# Fitting a minibinder to the surface of HtdZ

The binder covers a patch of helices and loops on the 3-hydroxyacyl-thioester dehydratase HtdZ, where aromatic rings, isoleucines and a proline lie alongside lysines and a glutamine. All structures and effects on binding described here are computed by a prediction model, not measured in a laboratory.

Target sequence: MKKLVFENLKELSNIEGKQLPVGEWYTVTQQMINDFANATLDKQWIHIDEEKAAKYSPTKTTIAHGFMSVSMLSELISKQFEVKSVIMGLNYGLNKVRFPNPVPVNSELRLISSVKLIEDFQNGKKLTFDCTIEIKGQEKPACVAEFIFVLFE

Starting binder, 64 residues: SNMTPEELAERIEELYEKAMDGEATDEEYEELKELLNEYFDRDDSDDEELNSKVGEIYIEMMGV

Backbone model:
């Protein structure tokens, strides 16, 4: 899917209320989960112990951390659009986050997102995105979030 | 503890129900977490159905 390209922040009004391009599928590997566990110090057996997870996890596999999906949002969103005049972007925050379904290792995920609201914020724009991270072949998503990004030009 | 895996799972389920109903004391929440850790650390049950049930409770309670 092709990235949307804008010349300046004023043009962003054109996409308020609209869906961004559907994200590319990516695979959540055990290496990614292990790296996240080490970085966050959350080394619970259900994420990193393949033998115990095979026995005790309801998925019979290890699962990714719920917060790993949230941590990906900035990068996933950045692949959907570009504003040429922007000199700085900030992860401002989230309004809400939910994790409806566990993410088994080797699941394929993708971002579905829309621009919920665009507001003036200082000398820039504050964008609120409605985000869903889908799991291929599953009805319930990995993550549902309202993500807030601030852009300055 | 001296509890069998089945007894552990029953106590875990009881405490989980209290937690979900908003009726667990702070001590009961701590007991639930301790028993969940004990169940998986002991690793002395081969009952797939029981293990899966307790595993589901673990996902709900342990911030995965």

The binder meets the target with its second helix, a connecting loop, its third helix and a short tail. Each trial makes substitutions in the parent sequence, meaning the best design so far, and only an improvement is carried forward.

## The helical face and the tail

What happens when the binder takes F to M at position 40, G to I at position 55 and M to S at position 62?

The combination is predicted to be severely damaging. In the parent sequence, F40 on the second helix rests against target W45 and Y56, G55 on the third helix grazes target Y56 and P58, and M62 in the tail makes a backbone hydrogen bond with target Q44. The variant cannot be placed reliably on the target. Lost aromatic packing or crowding could be responsible, but the trial does not separate the substitutions.

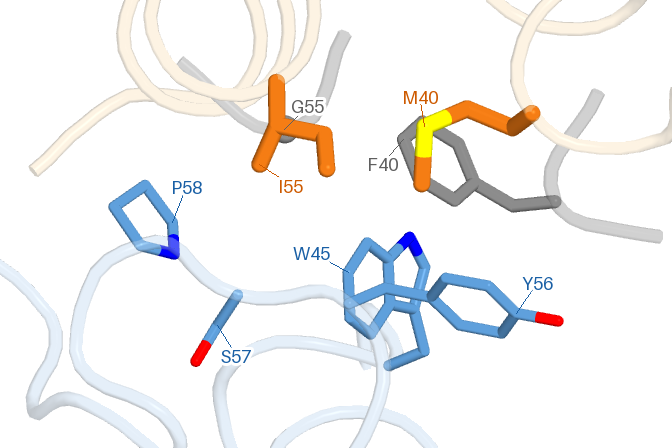
F to M at position 40 and G to I at position 55, with old side chains gray, new ones orange, and target W45, Y56, S57 and P58 blue. The close-ups each come from a single predicted structure, whose polar contacts are dashed; a bond that most other predictions lack is treated as absent in the text.

How does the binder fare with F to W at position 40, Y to N at position 58 and V to R at position 64?

This set is predicted to be damaging. Besides altering F40, it removes the third helix's Y58, which lies against target W45 and I46 and hydrogen-bonds to Q44, and the terminal V64, which touches target I46 and I63. No dependable complex emerges. Polar replacements may suit this greasy patch poorly, though the blame cannot be assigned.

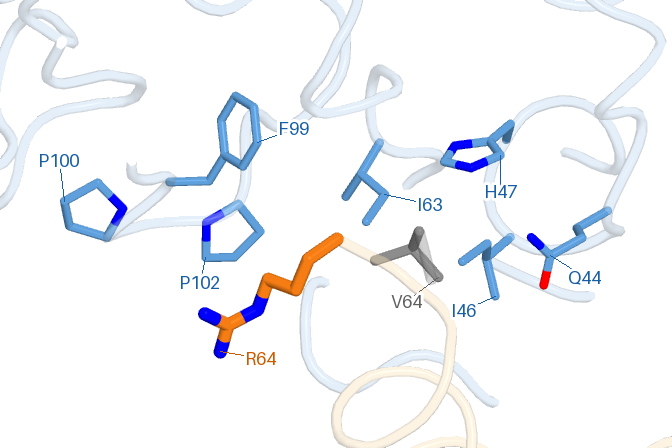
V to R at position 64, with target residues including Q44, I46, H47 and I63.

What does G to N at position 63 do?

It is predicted to be tolerated, with no real change, so the parent sequence stands. Either tail residue makes a backbone hydrogen bond with target Q44, an interaction that apparently does not depend on having glycine here.

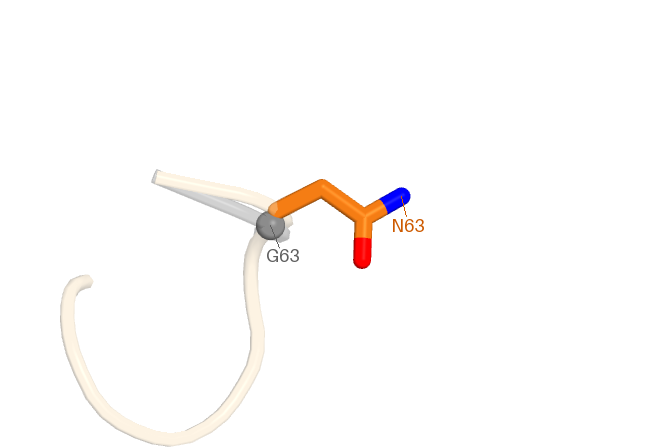
G to N at position 63, with no target residue near enough to draw.

What follows from Y to I at position 58?

The substitution is predicted to be tolerated, but brings no gain and is not kept. Isoleucine only brushes target W45, giving up the tyrosine's contacts with Q44 and I46, and the tail loses some contact too. Meanwhile binder F40 and D43 settle against target K52, and binder S52 hydrogen-bonds to target K60, which may offset the losses.

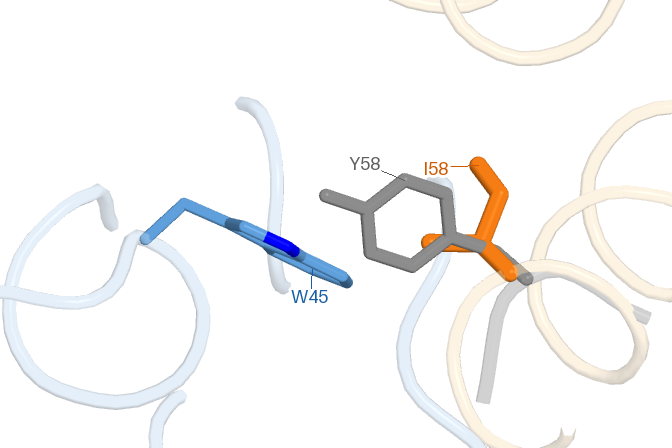
Y to I at position 58 beside target W45, with the old binder laid onto the new pose.

## The connecting loop and its flanking helices

What is the effect of S to I at position 45?

It is predicted to be damaging. The binder's loop serine makes a backbone hydrogen bond with target K55, whereas the isoleucine variant has no trustworthy bound arrangement. A branched, nonpolar side chain may disfavor the loop shape behind that bond.

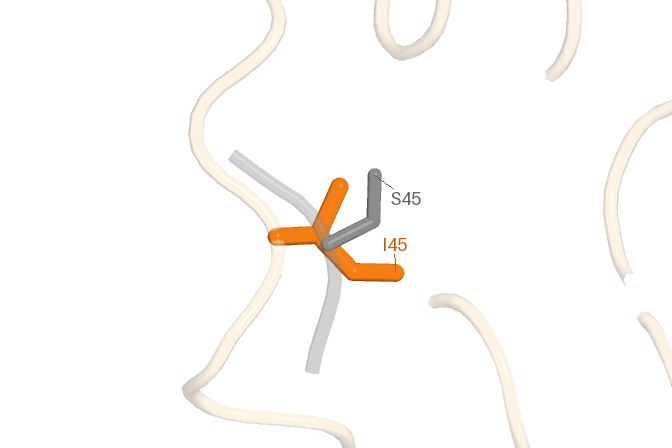
S to I at position 45, with no target residue within drawing range.

What comes of combining S to G at position 45, S to R at position 52 and G to N at position 63?

Together they are predicted to be advantageous, and all three enter the parent sequence. Binder positions 45 and 63 keep their backbone hydrogen bonds with target K55 and Q44. On the third helix, S52 hardly reaches target Y56 and P58, while arginine lies against P58. That packing may help outweigh both the nearby positive charge of target K60 and the loss of binder D46's salt bridge to K55, but no substitution earns sole credit.

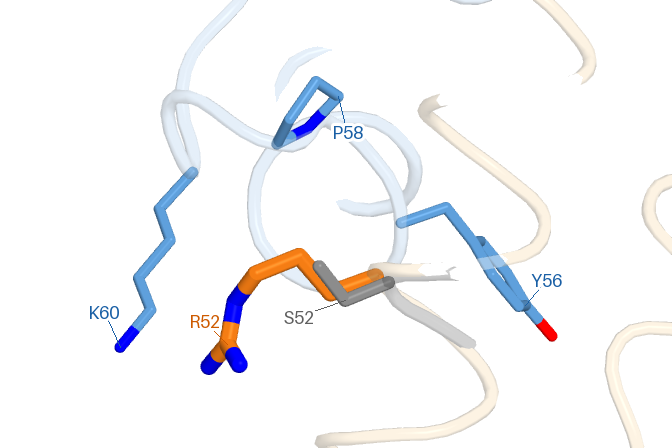
S to R at position 52, with target Y56, P58 and K60.

How does this parent sequence respond to R to G at position 52?

The change is predicted to be damaging. Glycine scarcely touches target P58, and binder D43 loses its hold on target K55 and Y56. New links from binder D41 to target K52 and binder R42 to target Y56 do not compensate. The arginine therefore seems to help position the neighboring loop.

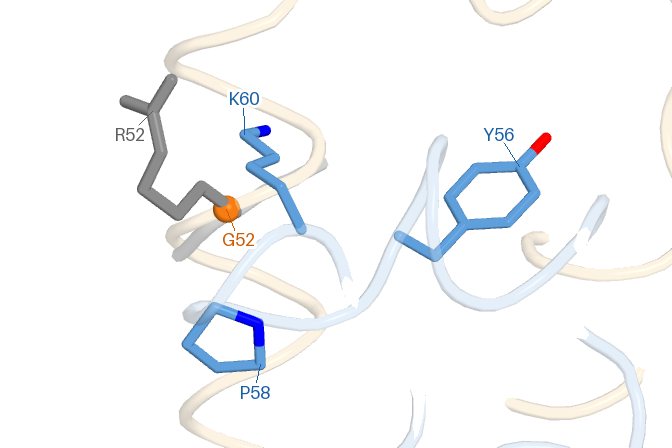
R to G at position 52, with target Y56, P58 and K60.

What about N to F at position 51?

This is predicted to be highly damaging. N51, on the binder's third helix, sits against target Y56, and with phenylalanine the binder's placement becomes uncertain. Aromatic rings often pair well, but there may be no room for another here.

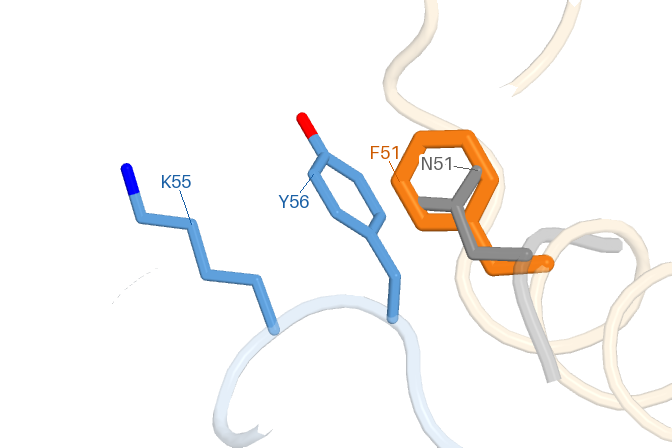
N to F at position 51, with target K55 and Y56.

What results from D to V at position 44?

Valine is predicted to be damaging. The loop aspartate only skims target Y56, so direct contacts do little to explain why the variant lacks a reliable pose. The loop may prefer a polar or acidic residue.

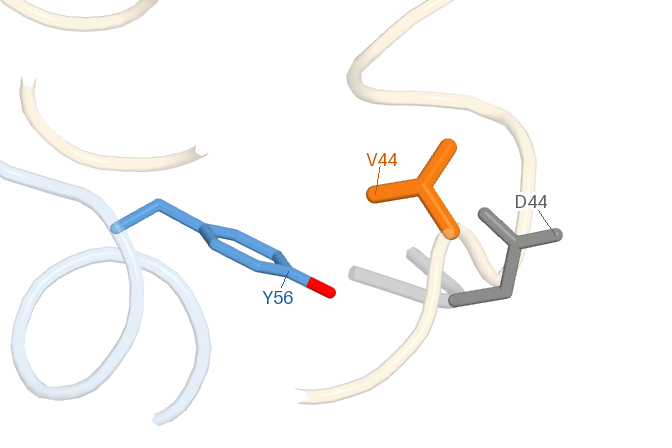
D to V at position 44, with target Y56.

How does F to W at position 40 fare on its own?

It is predicted to be strongly damaging. Binder F40 nestles against target W45 and Y56 and makes a backbone hydrogen bond with K52, while tryptophan yields no convincing complex. Being aromatic is not enough, probably because the larger ring does not fit.

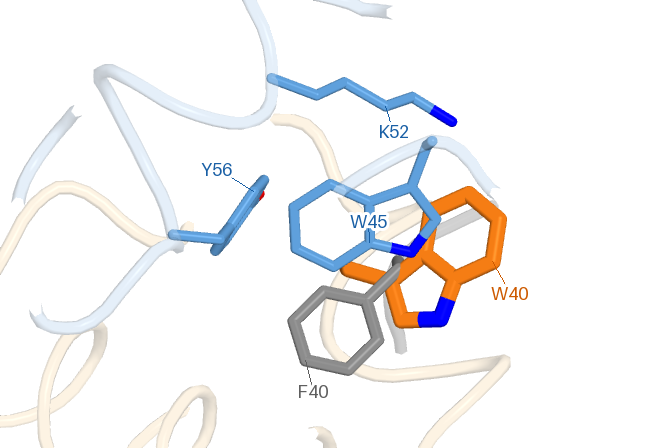
F to W at position 40, with target W45, K52 and Y56.

What does Y to E at position 29 do?

The substitution is predicted to be advantageous and joins the parent sequence. Neither residue at this second-helix position touches the target consistently, so contacts do not explain the gain. An effect on the helix or on overall charge is possible.

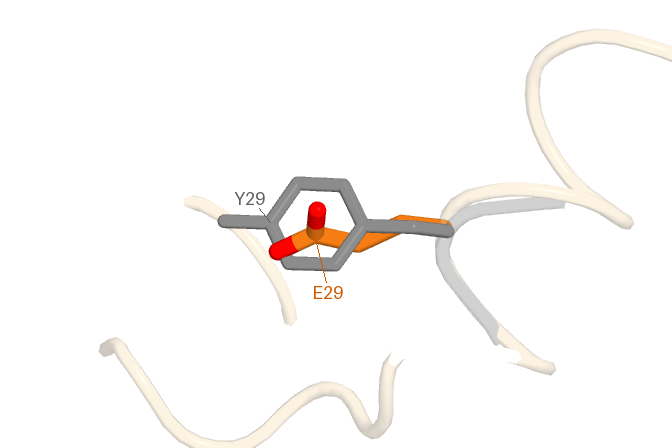
Y to E at position 29, with no target residue close enough to show.

## The tail and the middle of the third helix

What happens with V to S at position 64?

Serine is predicted to be severely damaging. The binder's terminal valine covers target I46 and I63, and after the substitution no bound position is well supported. A small hydroxyl-bearing side chain is presumably a poor partner for these isoleucines, a reading consistent with the earlier combination that put arginine here.

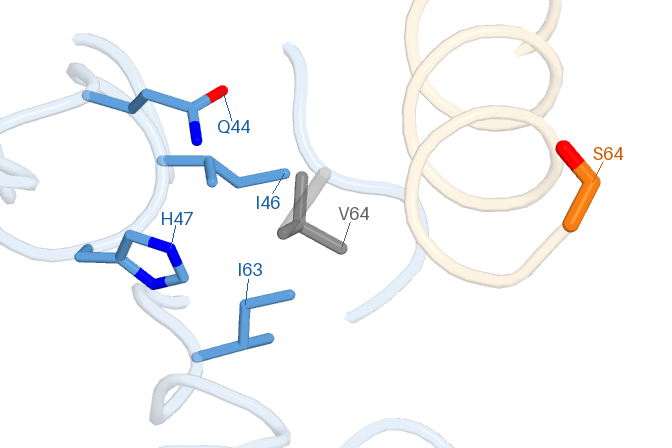
V to S at position 64, laid onto the earlier design's pose, with target Q44, I46, H47 and I63.

What is the effect of G to A at position 55?

It is predicted to be damaging. Where glycine lightly touches target Y56 and P58, alanine presses on P58. However, binder Y39 loses its packing with target Y56, G45 its backbone bond with target K55, and Y58 its packing with target I46. Even a methyl group appears to wedge the surfaces apart.

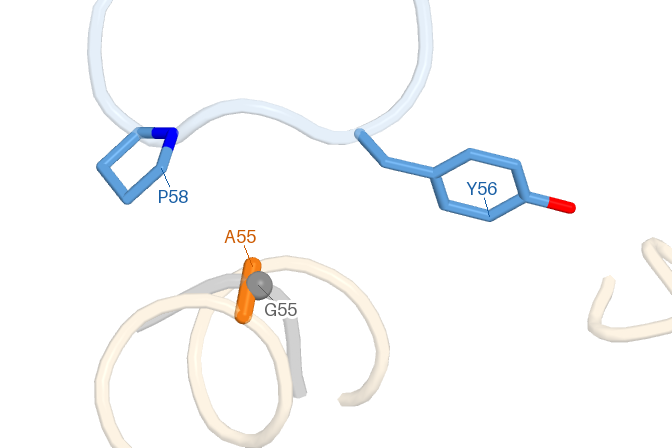
G to A at position 55, with target Y56 and P58.

And G to Y at position 55?

Tyrosine is predicted to be strongly damaging. The binder no longer finds a dependable seat, as might be expected if a ring is forced into the narrow space beside target Y56 and P58.

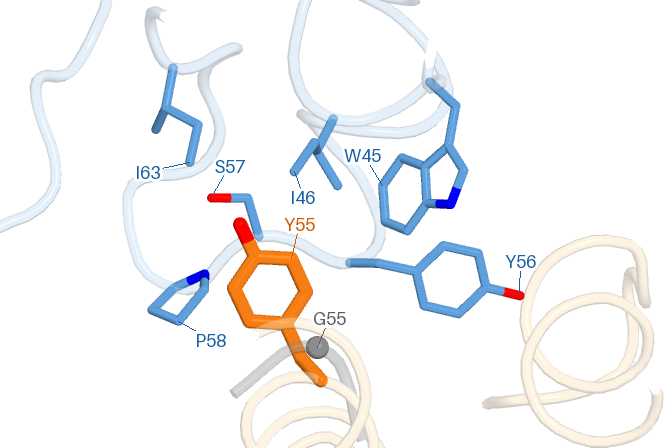
G to Y at position 55, with target W45, I46, Y56, S57, P58 and I63.

How does G to F at position 55 compare with the parent sequence?

It too is predicted to be strongly damaging, again with no reliable placement. Phenylalanine lacks tyrosine's hydroxyl, so bulk near target Y56 and P58 is the likelier problem. That also fits the milder setback with alanine and the earlier combination containing isoleucine.

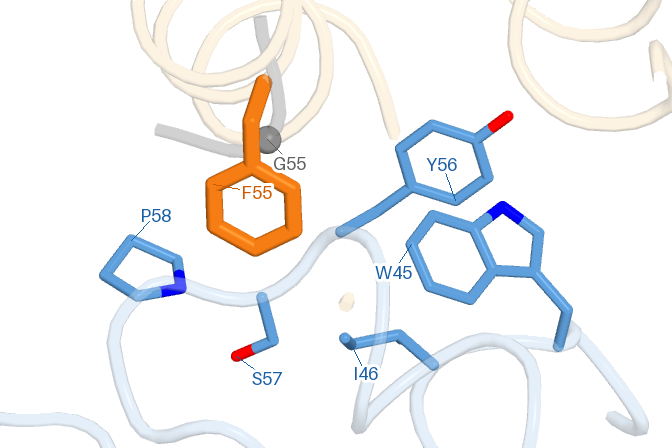
G to F at position 55, with target W45, I46, Y56, S57 and P58.

## Acidic residues of the loop and third helix

What follows from D to Q at position 43?

The change is predicted to be damaging. In the binder's loop, D43 forms a salt bridge with target K55 and both hydrogen-bonds to and leans on target Y56. Neutral glutamine instead touches target K52 and makes a backbone hydrogen bond with K55, apparently a poor exchange.

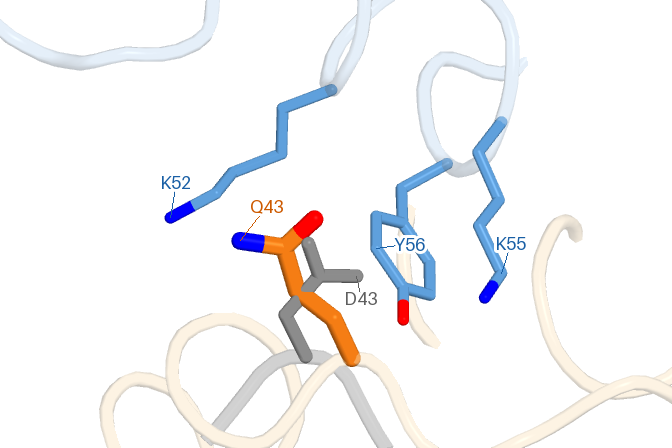
D to Q at position 43, with target K52, K55 and Y56.

What does D to E at position 44 bring?

It is predicted to be advantageous and is carried forward. Glutamate, like aspartate, only grazes target Y56, but neighboring binder G45 gains a backbone hydrogen bond with that tyrosine. Unlike valine, glutamate preserves the charge, and it may let the loop settle more favorably.

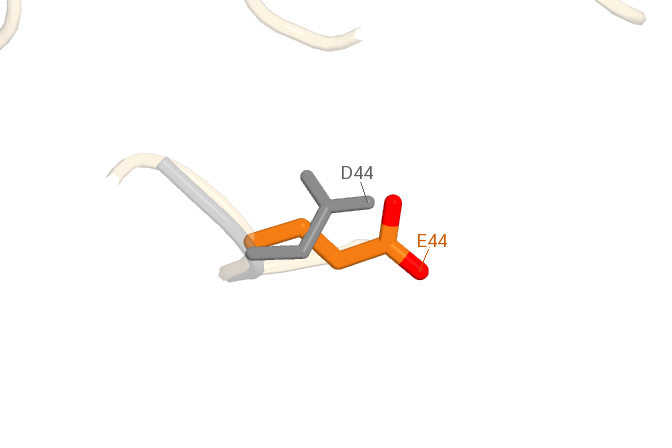
D to E at position 44, with no target residue near enough to draw.

How does the binder fare with E to A at position 56?

Alanine is predicted to be advantageous and becomes part of the parent sequence. Both residues rest on target P58, so the contacts offer no clear explanation. Alanine favors helices, and its small nonpolar side chain may suit the proline ring better.

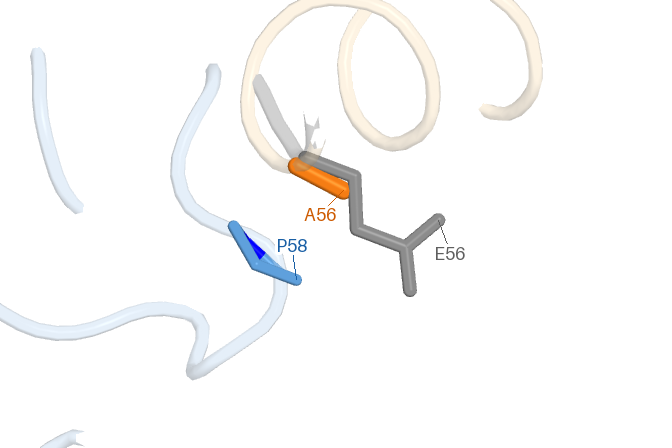
E to A at position 56, with target P58.

What happens with D to E at position 43?

This is predicted to be severely damaging. Glutamate still lies against target K52 and Y56, but the salt bridge moves from K55 to K52 and the hydrogen bond to Y56 disappears. Binder Y39 also loses its packing with target Y56, and binder G45 its backbone bonds with K55 and Y56. Taken with the glutamine trial, this suggests that aspartate's short reach matters and charge alone is insufficient.

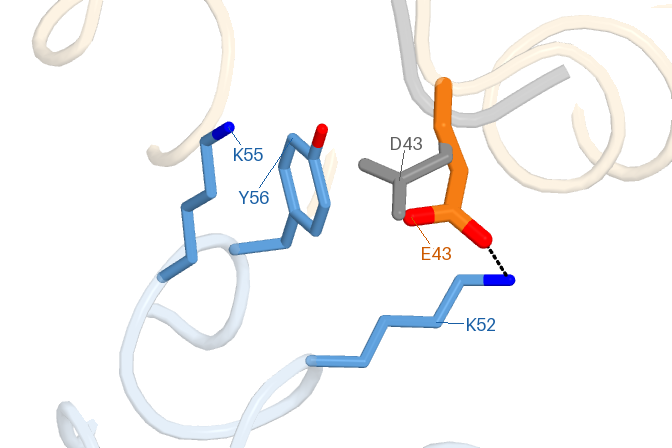
D to E at position 43, with target K52, K55 and Y56.

## The whole interface

The best design overall: SNMTPEELAERIEELYEKAMDGEATDEEEEELKELLNEYFDRDEGDDEELNRKVGAIYIEMMNV

It carries Y to E at position 29, D to E at position 44, S to G at position 45, S to R at position 52, E to A at position 56 and G to N at position 63. Together these are predicted to be highly advantageous relative to the start, and the interface is modelled with confidence.

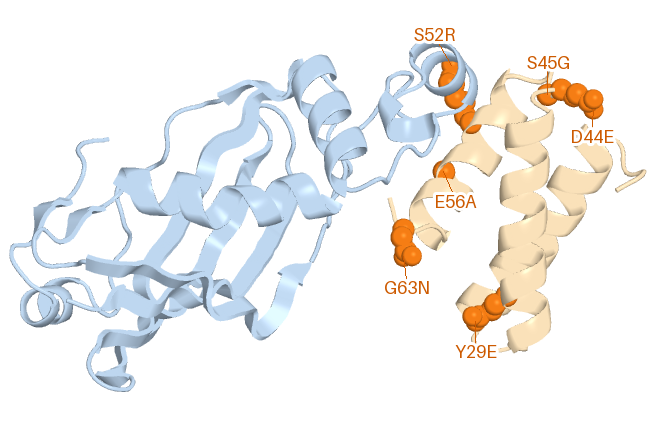
The final complex, with the target pale blue, the binder pale orange and side chains that differ from the start as orange spheres.

The predictions favor a binder that closely surrounds target Y56 with Y39, F40, D43 and N51, with F40 also reaching target W45. In the loop, they favor a short acid at position 43 to pair with target K55, glutamate at 44, and glycine at 45 making backbone bonds with target K55 and Y56. Position 52 suits a long arginine, which in the final model lies along target K55 and K60 and hydrogen-bonds to the backbone of A54, K55 and S57.

Beside target P58, the favored binder residues are small: glycine at 55 and alanine at 56. Target I46 and I63 call for nonpolar cover, supplied by binder I59 and V64, and the tail adds backbone bonds with target Q44 and G66. Binder Y58 contacts target Q44, W45 and I46, although isoleucine is tolerated there.

The predictions argue against any side chain at binder position 55, extra bulk at 40 or 51, a longer residue at 43, branched nonpolar residues at 44 or 45, glycine at 52, and a polar residue at 64.